Substitutions in a nanobody against pantoate--beta-alanine ligase

The target is pantoate--beta-alanine ligase from an unclassified Bradyrhizobium, possibly one domain of it: MSSRNRYLIQEERRRAGAIRGGLFAARAEFQAGERDGKELLVIAEQYLETVDRLQYLELFDADTLEPVESPLHRPATLCAAAYIGSTHLIDNVLLDRICPVAAPSCL

The starting nanobody, numbered sequentially along its chain: QVQLVESGGGLVQAGDSLRLSCAASGRKISFYDTAWFRQAPGKEREFVAAINNDGDSTYYADSVRGRFTISKDNAKNTVNLRMNSLKSEDTAIYYCAAQTPSLRGLYRDDDWYDYWGQGTQVTVSS

Co-folded model of the target and the binder:
Amino acid sequence: MSSRNRYLIQEERRRAGAIRGGLFAARAEFQAGERDGKELLVIAEQYLETVDRLQYLELFDADTLEPVESPLHRPATLCAAAYIGSTHLIDNVLLDRICPVAAPSCL
Amino acid sequence: QVQLVESGGGLVQAGDSLRLSCAASGRKISFYDTAWFRQAPGKEREFVAAINNDGDSTYYADSVRGRFTISKDNAKNTVNLRMNSLKSEDTAIYYCAAQTPSLRGLYRDDDWYDYWGQGTQVTVSS
């Protein structure tokens, strides 16, 4: 494989990391107490500028996989699907109430 | 964040045509599903038409189907609403709205859309 091909593959991997970065940013805000699903979507969206085509970005109930209503009351999964070049990438994160014992928001 | 600005509204006669434009800035309009809503005096805001992010799927309210056409111009970063055979009941403020795409298709509910323009007035006289 040529050095140019390795550069292109690495650049595509860097861009793919932005999808996971957006999902993790939304999860971090959820862990900090954000329960407005629309706000969580806005947070994730900000990281997706580098995708070539966004297929979907959406919240589902983690158990039923049905659409969720805001504010979030039950565990949810935040799902994204996008294209980078011809590569179709799908990723998700669980939004579940995980409370470290020392964190004030878990009291 | 995407910003949306509507234009092309005005005063026209019944039976006339009018073209509304929604200019996006800050982000590419091809990133979003886009819709037009309208609000007549004394009425609740209602869905008019929507187009998906790719521009290949559209949906229309029954009251405008066959008269209105929604389209997307990625080169100009706009979504357009061509309104033919205008009636007095089409008088309203017209709003452009946008949201990231859903697997469930195009939403008619205004609660789905997070990004909104300020609106453009369309008045149709008899």
């Amino acid at each position: 494989m040529s050095s140019r091909n390795r550069y292109l593959i690495q650049e595509e991997r860097r861009r793919a990391g932005a999808i996971r970065g957006g999902l993790f940013a939304a999860r971090a805000e959820f862990q900090a107490g954000e329960r407005d699903g629309k706000e969580l979507l806005v947070i994730a969206e900000q990281y997706l500028e580098t995708v070539d085509r966004l297929q979907y970005l959406e919240l589902f109930d983690a158990d039923t996989l049905e659409p969720v209503e805001s504010p979030l009351h039950r565990p949810a999964t935040l799902c994204a699907a996008a294209y980078i070049g011809s590569t179709h990438l799908i990723d998700n994160v669980l939004l579940d109430r995980i409370c470290p014992v020392a964190a004030p928001s878990c009291l | 964040q995407v910003q949306l600005v509507e234009s092309g509204g005005g005063l026209v006669q019944a039976g006339d045509s009018l073209r509304l434009s929604c200019a996006a800035s800050g982000r590419k309009i091809s990133f979003y599903d886009t819709a037009w809503f309208r609000q007549a005096p004394g009425k609740e805001r209602e869905f008019v038409a929507a187009i998906n992010n790719d521009g290949d799927s559209t949906y229309y309210a029954d009251s405008v189907r066959g008269r209105f056409t929604i389209s997307k111009d990625n080169a100009k970063n706009t979504v357009n609403l061509r309104m033919n055979s205008l009636k007095s009941e089409d008088t309203a403020i017209y709003y452009c709205a946008a949201q990231t795409p859903s697997l469930r298709g195009l939403y008619r509910d205004d609660d789905w859309y997070d990004y909104w323009g300020q609106g453009t007035q369309v008045t149709v006289s008899s």

Every structure and binding effect described here is computed, not measured.

In the binder, Lys28 in CDR1 has no steady contact, while Asp114 in CDR3 rests against the target's Lys38. Does the variant with Lys28 to Arg and Asp114 to Leu hold on more tightly?

Prediction: Seemingly yes, by far. Arg28 hydrogen-bonds to the target's backbone at Glu49, Val51 and Asp52, and Leu114 packs on Lys38. Either could be responsible. Both are kept in the best design so far, which each variant builds on and is compared with.

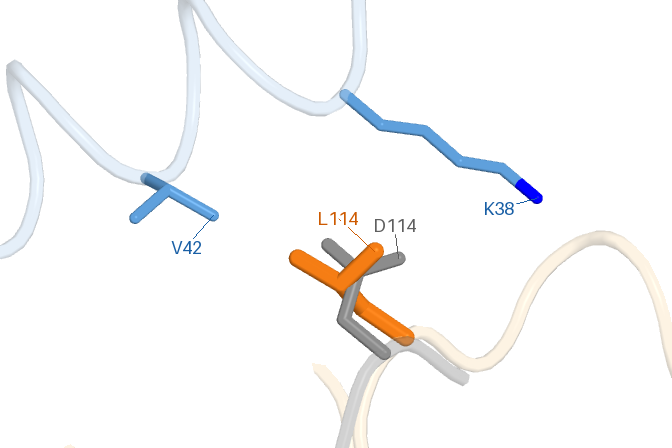
Asp114 to Leu beside Lys38 and Val42, with the old side chain gray, the new one orange and the target's residues blue. Dashes in these pictures mark polar contacts in a single prediction; only those that persist from model to model count as bonds in the text.

Phe31 lies against the target's Glu45, Leu48 and Leu54; Arg104 meets its Leu65 backbone, Glu66 and Pro67. With Phe31 to Tyr and Arg104 to Lys, would binding remain the same?

Prediction: No, it would fall sharply. No reliable bound arrangement emerges, so contacts cannot explain why.

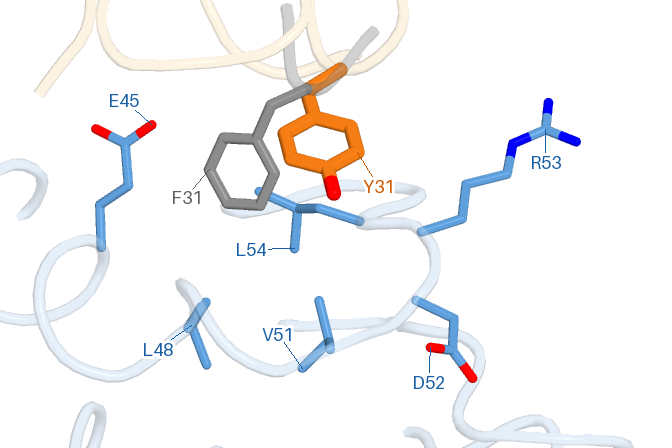
Phe31 to Tyr near the target's Glu45, Leu48, Val51 and Leu54.

Leu106, in CDR3, has no lasting hold on the target. Does Leu106 to Arg improve or worsen binding?

Prediction: It improves it greatly, and this variant becomes the best design so far. Arg106 forms a salt bridge with Glu58 on a target strand, which probably explains the gain. Phe31 also shifts its packing, and Arg104 reaches the target's Phe60.

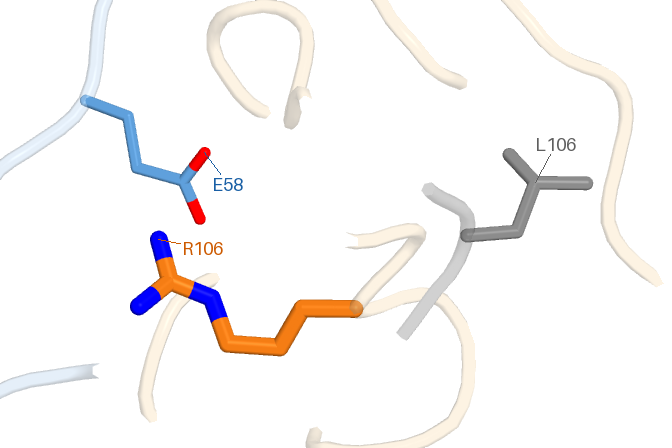
Leu106 to Arg by the target's Glu58, with the old binder laid onto the new pose.

Thr100 touches the target's Glu45 and Leu57, and Leu114 covers its helical Lys38, Leu41 and Val42. Do Thr100 to Ser and Leu114 to Arg tighten the grip?

Prediction: Seemingly not; it loosens greatly. Ser100 only grazes the target, and Arg114 pairs with Glu39 but leaves Leu41. The new salt bridge apparently cannot repay the lost packing.

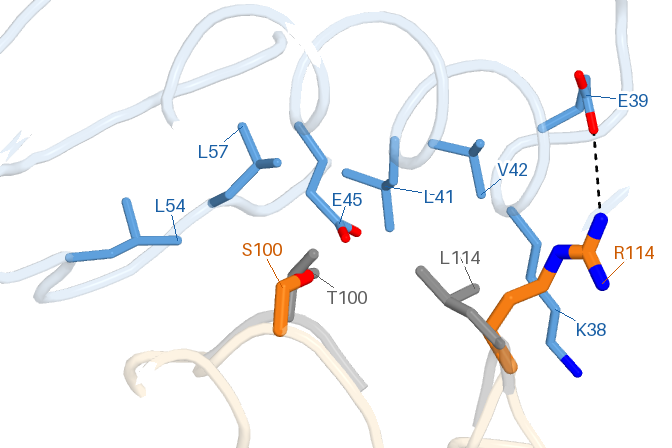
Leu114 to Arg and Thr100 to Ser among the target's Lys38, Glu39, Leu41, Glu45 and Leu57.

The binder's Asp54, in CDR2, pairs with the target's Arg53, as Arg106 does with Glu58. After Asp54 to Glu and Arg106 to Ser, would binding be unchanged?

Prediction: No, it would drop steeply. Glu54 keeps its salt bridge, whereas Ser106 makes no stable contact, so position 106 is the likelier cause.

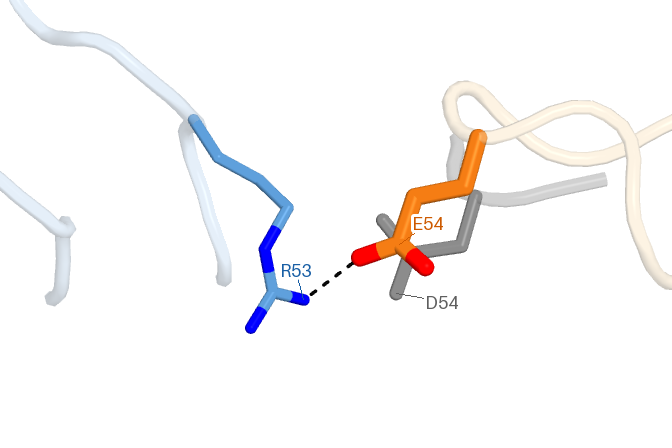
The binder's Asp54 to Glu beside the target's Arg53.

Tyr32 hydrogen-bonds to the target's Glu45, and Arg104 engages its Phe60, Leu65 backbone and Glu66. Do Tyr32 to Phe and Arg104 to Lys help or hurt binding?

Prediction: They hurt it. Phe32 still packs but lacks the bonding hydroxyl. Lys104 keeps Glu66 and touches Pro67, yet loses Phe60 and Leu65. Arg106's salt bridge also goes, and any of these losses may matter.

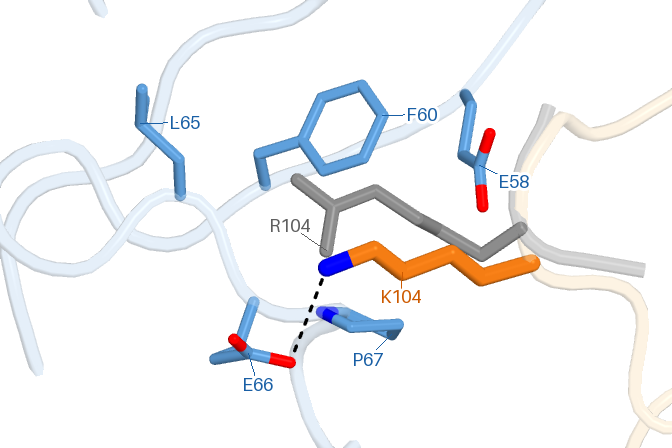
Arg104 to Lys near the target's Phe60, Leu65, Glu66 and Pro67.

Pro101 lies along the target's strand from Leu54 to Tyr56 and bonds backbone to backbone with Leu57; Ser102 hydrogen-bonds to Glu58. Does the variant with Pro101 to Met and Ser102 to Pro hold more firmly?

Prediction: Seemingly not; its hold is far weaker. Met101 packs on Leu41 and Glu58, Pro102 on Tyr56 and Glu58, and both hydrogen bonds vanish. Moving the rigid proline probably distorts the loop's fit to the strand.

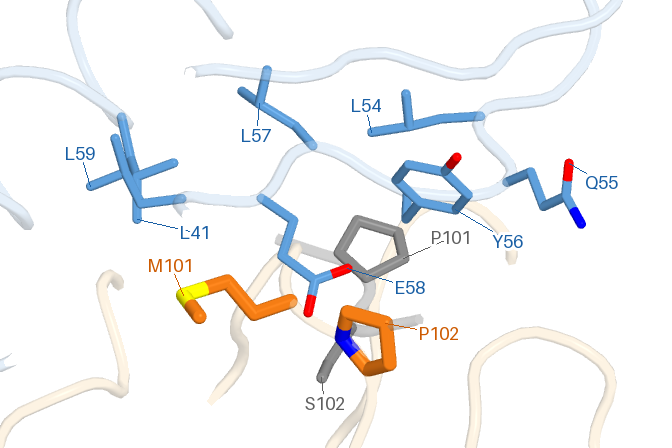
Pro101 to Met and Ser102 to Pro near the target's Leu41 and Leu54 through Leu59.

Phe31 now sits on the target's Glu49, Val51 and Leu54, and Ser102 bonds to its Glu58. If Phe31 to Trp and Ser102 to Tyr were the only differences, would binding stay level?

Prediction: No, it would decrease greatly. Trp31 still packs and adds a hydrogen bond to Glu45, but Tyr102 merely leans on Glu58, which also loses Arg106. Crowding around that glutamate is a plausible cause.

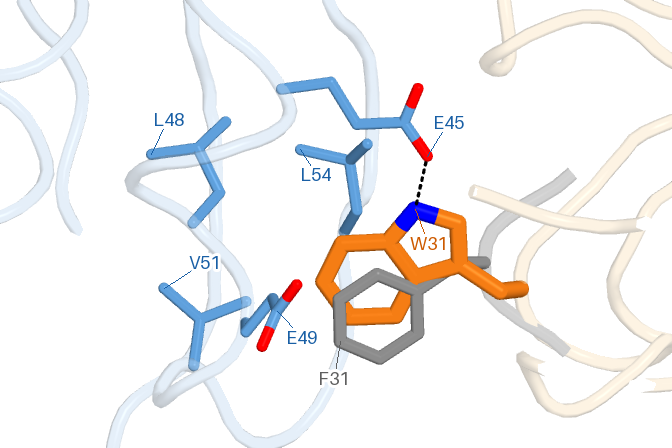
Phe31 to Trp among the target's Glu45, Leu48, Glu49, Val51 and Leu54.

Leu103 packs on the target's Tyr56 and Phe60, and its backbone bonds to Glu58. Can you tell whether Leu103 to Thr improves or worsens binding?

Prediction: It worsens it. Thr103 adds a hydrogen bond to Glu58, but Ser102 and Arg106 lose their bonds there, and the Phe60 contact goes. A longer hydrophobic side chain seems to suit these aromatic rings better.

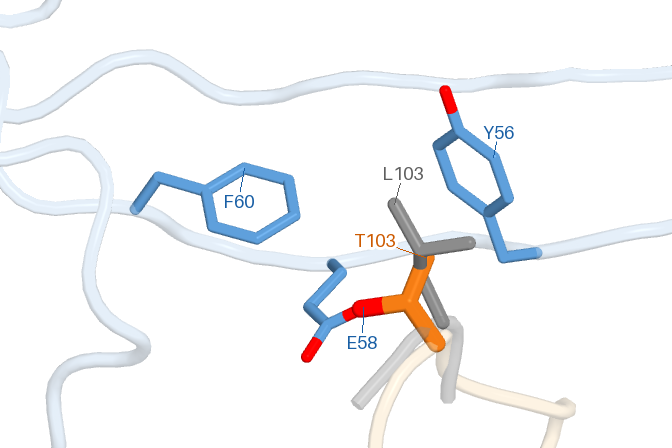
Leu103 to Thr by the target's Tyr56, Glu58 and Phe60.

Pro101 follows the target's strand, and Arg104 reaches its Phe60, Leu65 and Glu66. Do Pro101 to Trp and Arg104 to Met give a tighter hold?

Prediction: Seemingly not; it is much looser, with no dependable placement on the target. Added bulk at 101 or lost charge at 104 might be responsible.

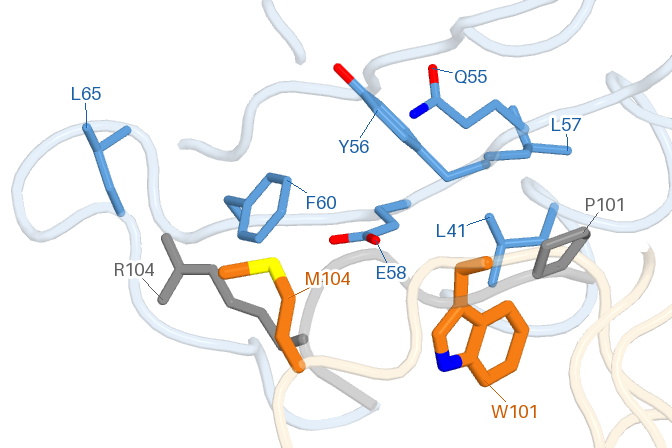
Pro101 to Trp and Arg104 to Met near the target's Gln55 through Glu58, Phe60 and Leu65.

Asp111 bonds through its backbone to the target's Lys38, while Tyr115 packs on Val42 and hydrogen-bonds to Glu45. Would binding hold steady with Asp111 to Glu and Tyr115 to Asn?

Prediction: No, it would decrease. Glu111 hardly meets Lys38, and Asn115 has no steady contact. Both changes plausibly loosen CDR3 from the helix.

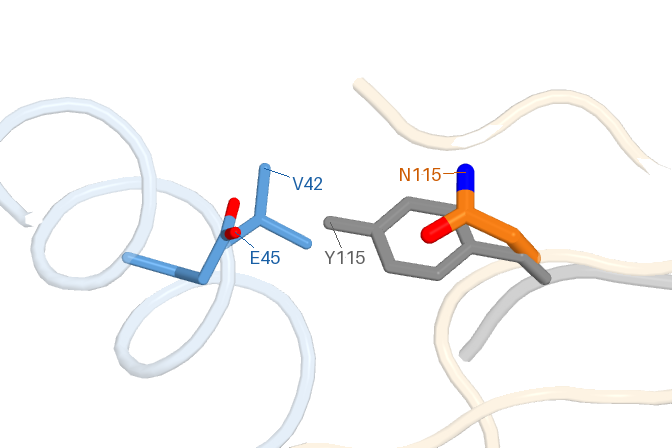
Tyr115 to Asn near the target's Val42 and Glu45.

Arg28 bonds to the backbone of the target's Val51, and Leu114 covers its Lys38, Leu41 and Val42. Do Arg28 to Lys and Leu114 to Asp, which restore the starting residues, improve or worsen binding?

Prediction: They worsen it greatly. Lys28 loses the backbone bond, Asp114 loses Leu41, and Arg106's salt bridge disappears. The original pair of substitutions apparently still matters.

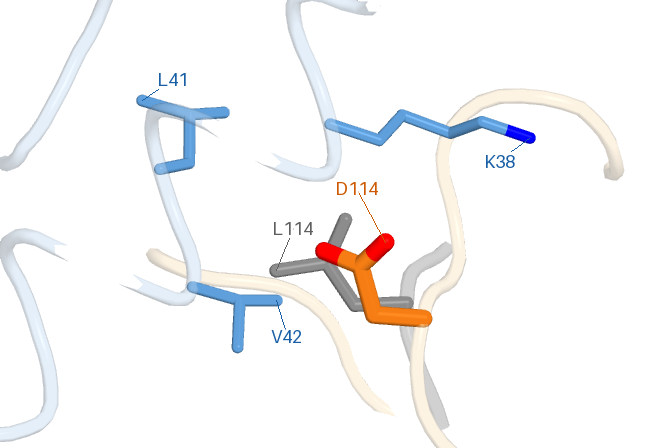
Leu114 to Asp against the target's Lys38, Leu41 and Val42.

Arg27 forms a salt bridge with the target's Glu45 and touches Glu49; Tyr115 also bonds to Glu45. Does the variant with Arg27 to Ile and Tyr115 to Glu grip harder?

Prediction: Seemingly not; its grip weakens greatly, and no trustworthy complex emerges. Removing a positive charge and adding a negative one may be poorly tolerated beside this acidic helix.

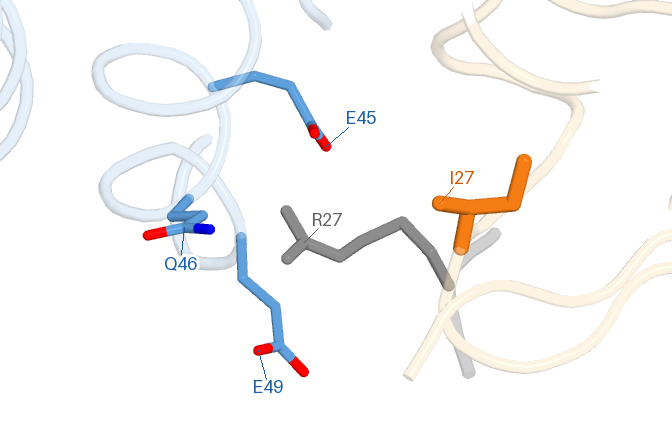
Arg27 to Ile near the target's Glu45, Gln46 and Glu49, with the variant laid onto the earlier design's pose.

Thr100 packs on the target's Glu45 and Leu57 and bonds to the Leu57 backbone. If Thr100 to Ser were the only difference, would binding remain the same?

Prediction: No, it would decline. Ser100 still touches Leu57 but hydrogen-bonds to Glu45 instead. Threonine's methyl group probably helps seat the residue between helix and strand.

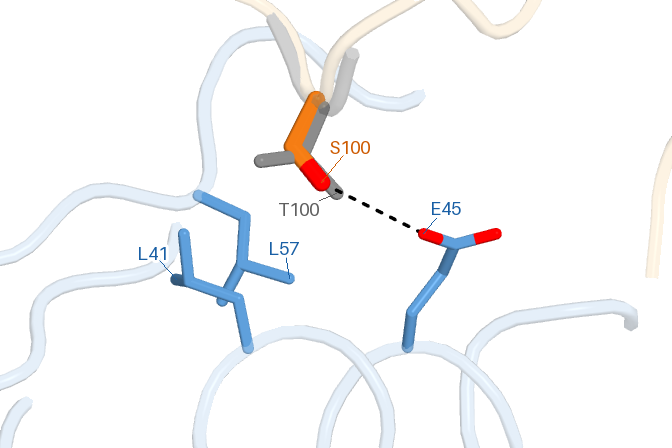
Thr100 to Ser among the target's Leu41, Glu45 and Leu57.

Tyr115 spans the target's Val42 and Glu45. Does Tyr115 to Leu alone strengthen or weaken binding?

Prediction: It weakens it. Leu115, like asparagine earlier, finds no lasting contact. The site seems to need tyrosine's reach, with a ring for packing and a hydroxyl for bonding.

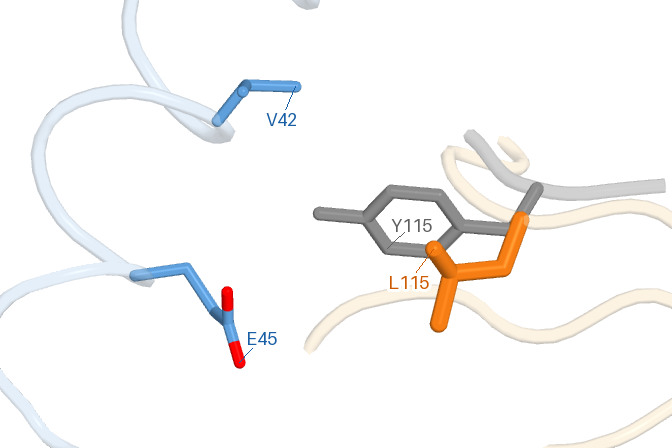
Tyr115 to Leu near the target's Val42 and Glu45.

Leu114 rests on the target's Lys38, Leu41 and Val42. Does the Leu114 to Gln variant cling more tightly?

Prediction: Seemingly not; its hold slackens. Gln114 keeps Lys38 and Val42 but misses Leu41, as arginine and aspartate did, suggesting that this patch prefers a hydrophobic partner.

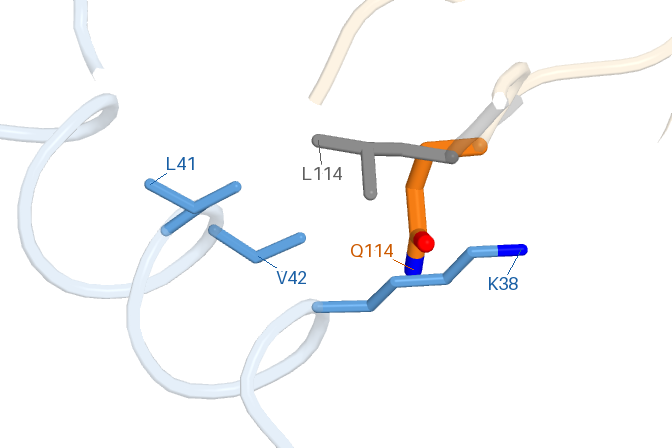
Leu114 to Gln against the target's Lys38, Leu41 and Val42.

Ser102 offers a hydrogen bond to the target's Glu58. With Ser102 to Asp, would binding stay as it is?

Prediction: No, it would fall a long way. Asp102 puts a negative charge close to Glu58, and the two likely repel. Thr100 also loses its bond to the strand.

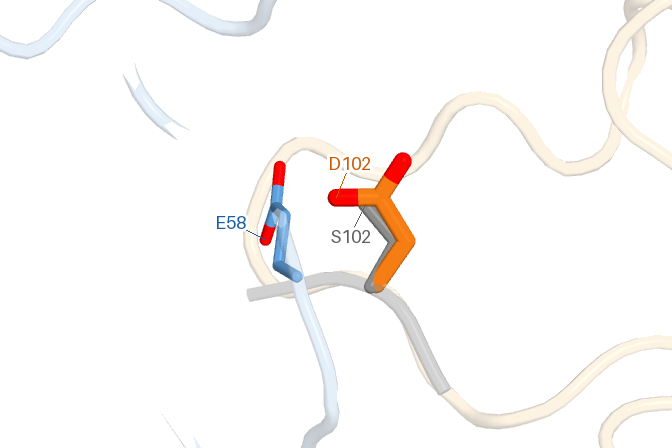
Ser102 to Asp beside the target's Glu58.

The best design overall carries Lys28 to Arg, Leu106 to Arg and Asp114 to Leu. It is predicted to bind far better than the start, with a confidently modelled interface.

Its sequence is: QVQLVESGGGLVQAGDSLRLSCAASGRRISFYDTAWFRQAPGKEREFVAAINNDGDSTYYADSVRGRFTISKDNAKNTVNLRMNSLKSEDTAIYYCAAQTPSLRGRYRDDDWYLYWGQGTQVTVSS

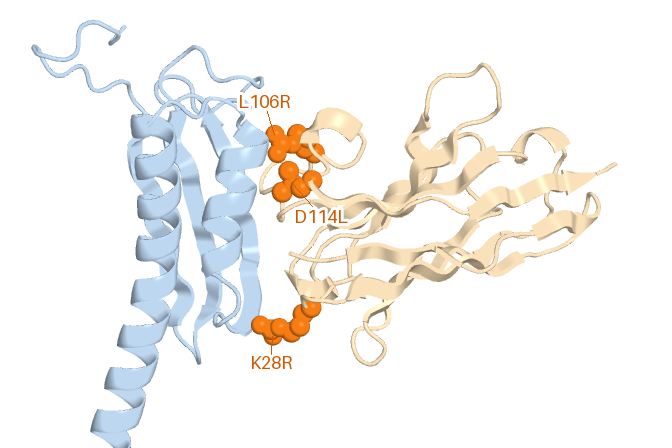
The final complex, target pale blue and binder pale orange, with side chains that differ from the start as orange spheres.

What does this target want from a binder? Around its Glu58, the predictions favor a positive arginine at binder position 106 and a small, neutral serine at 102. Along the same strand they favor Thr100 and Leu103, and on its Lys38, Leu41 and Val42 helix, hydrophobic Leu114 and aromatic Tyr115. Trp112 packs broadly in the final model but was never varied.

They also favor keeping Arg27 and Tyr32 at the target's Glu45, Arg28 at its backbone, Phe31 and Pro101 for packing, and Arg104 at its Glu66, though these were only changed in pairs. They disfavor negative charge beside Glu58, polar residues at 114, and trading close packing for an extra polar bond.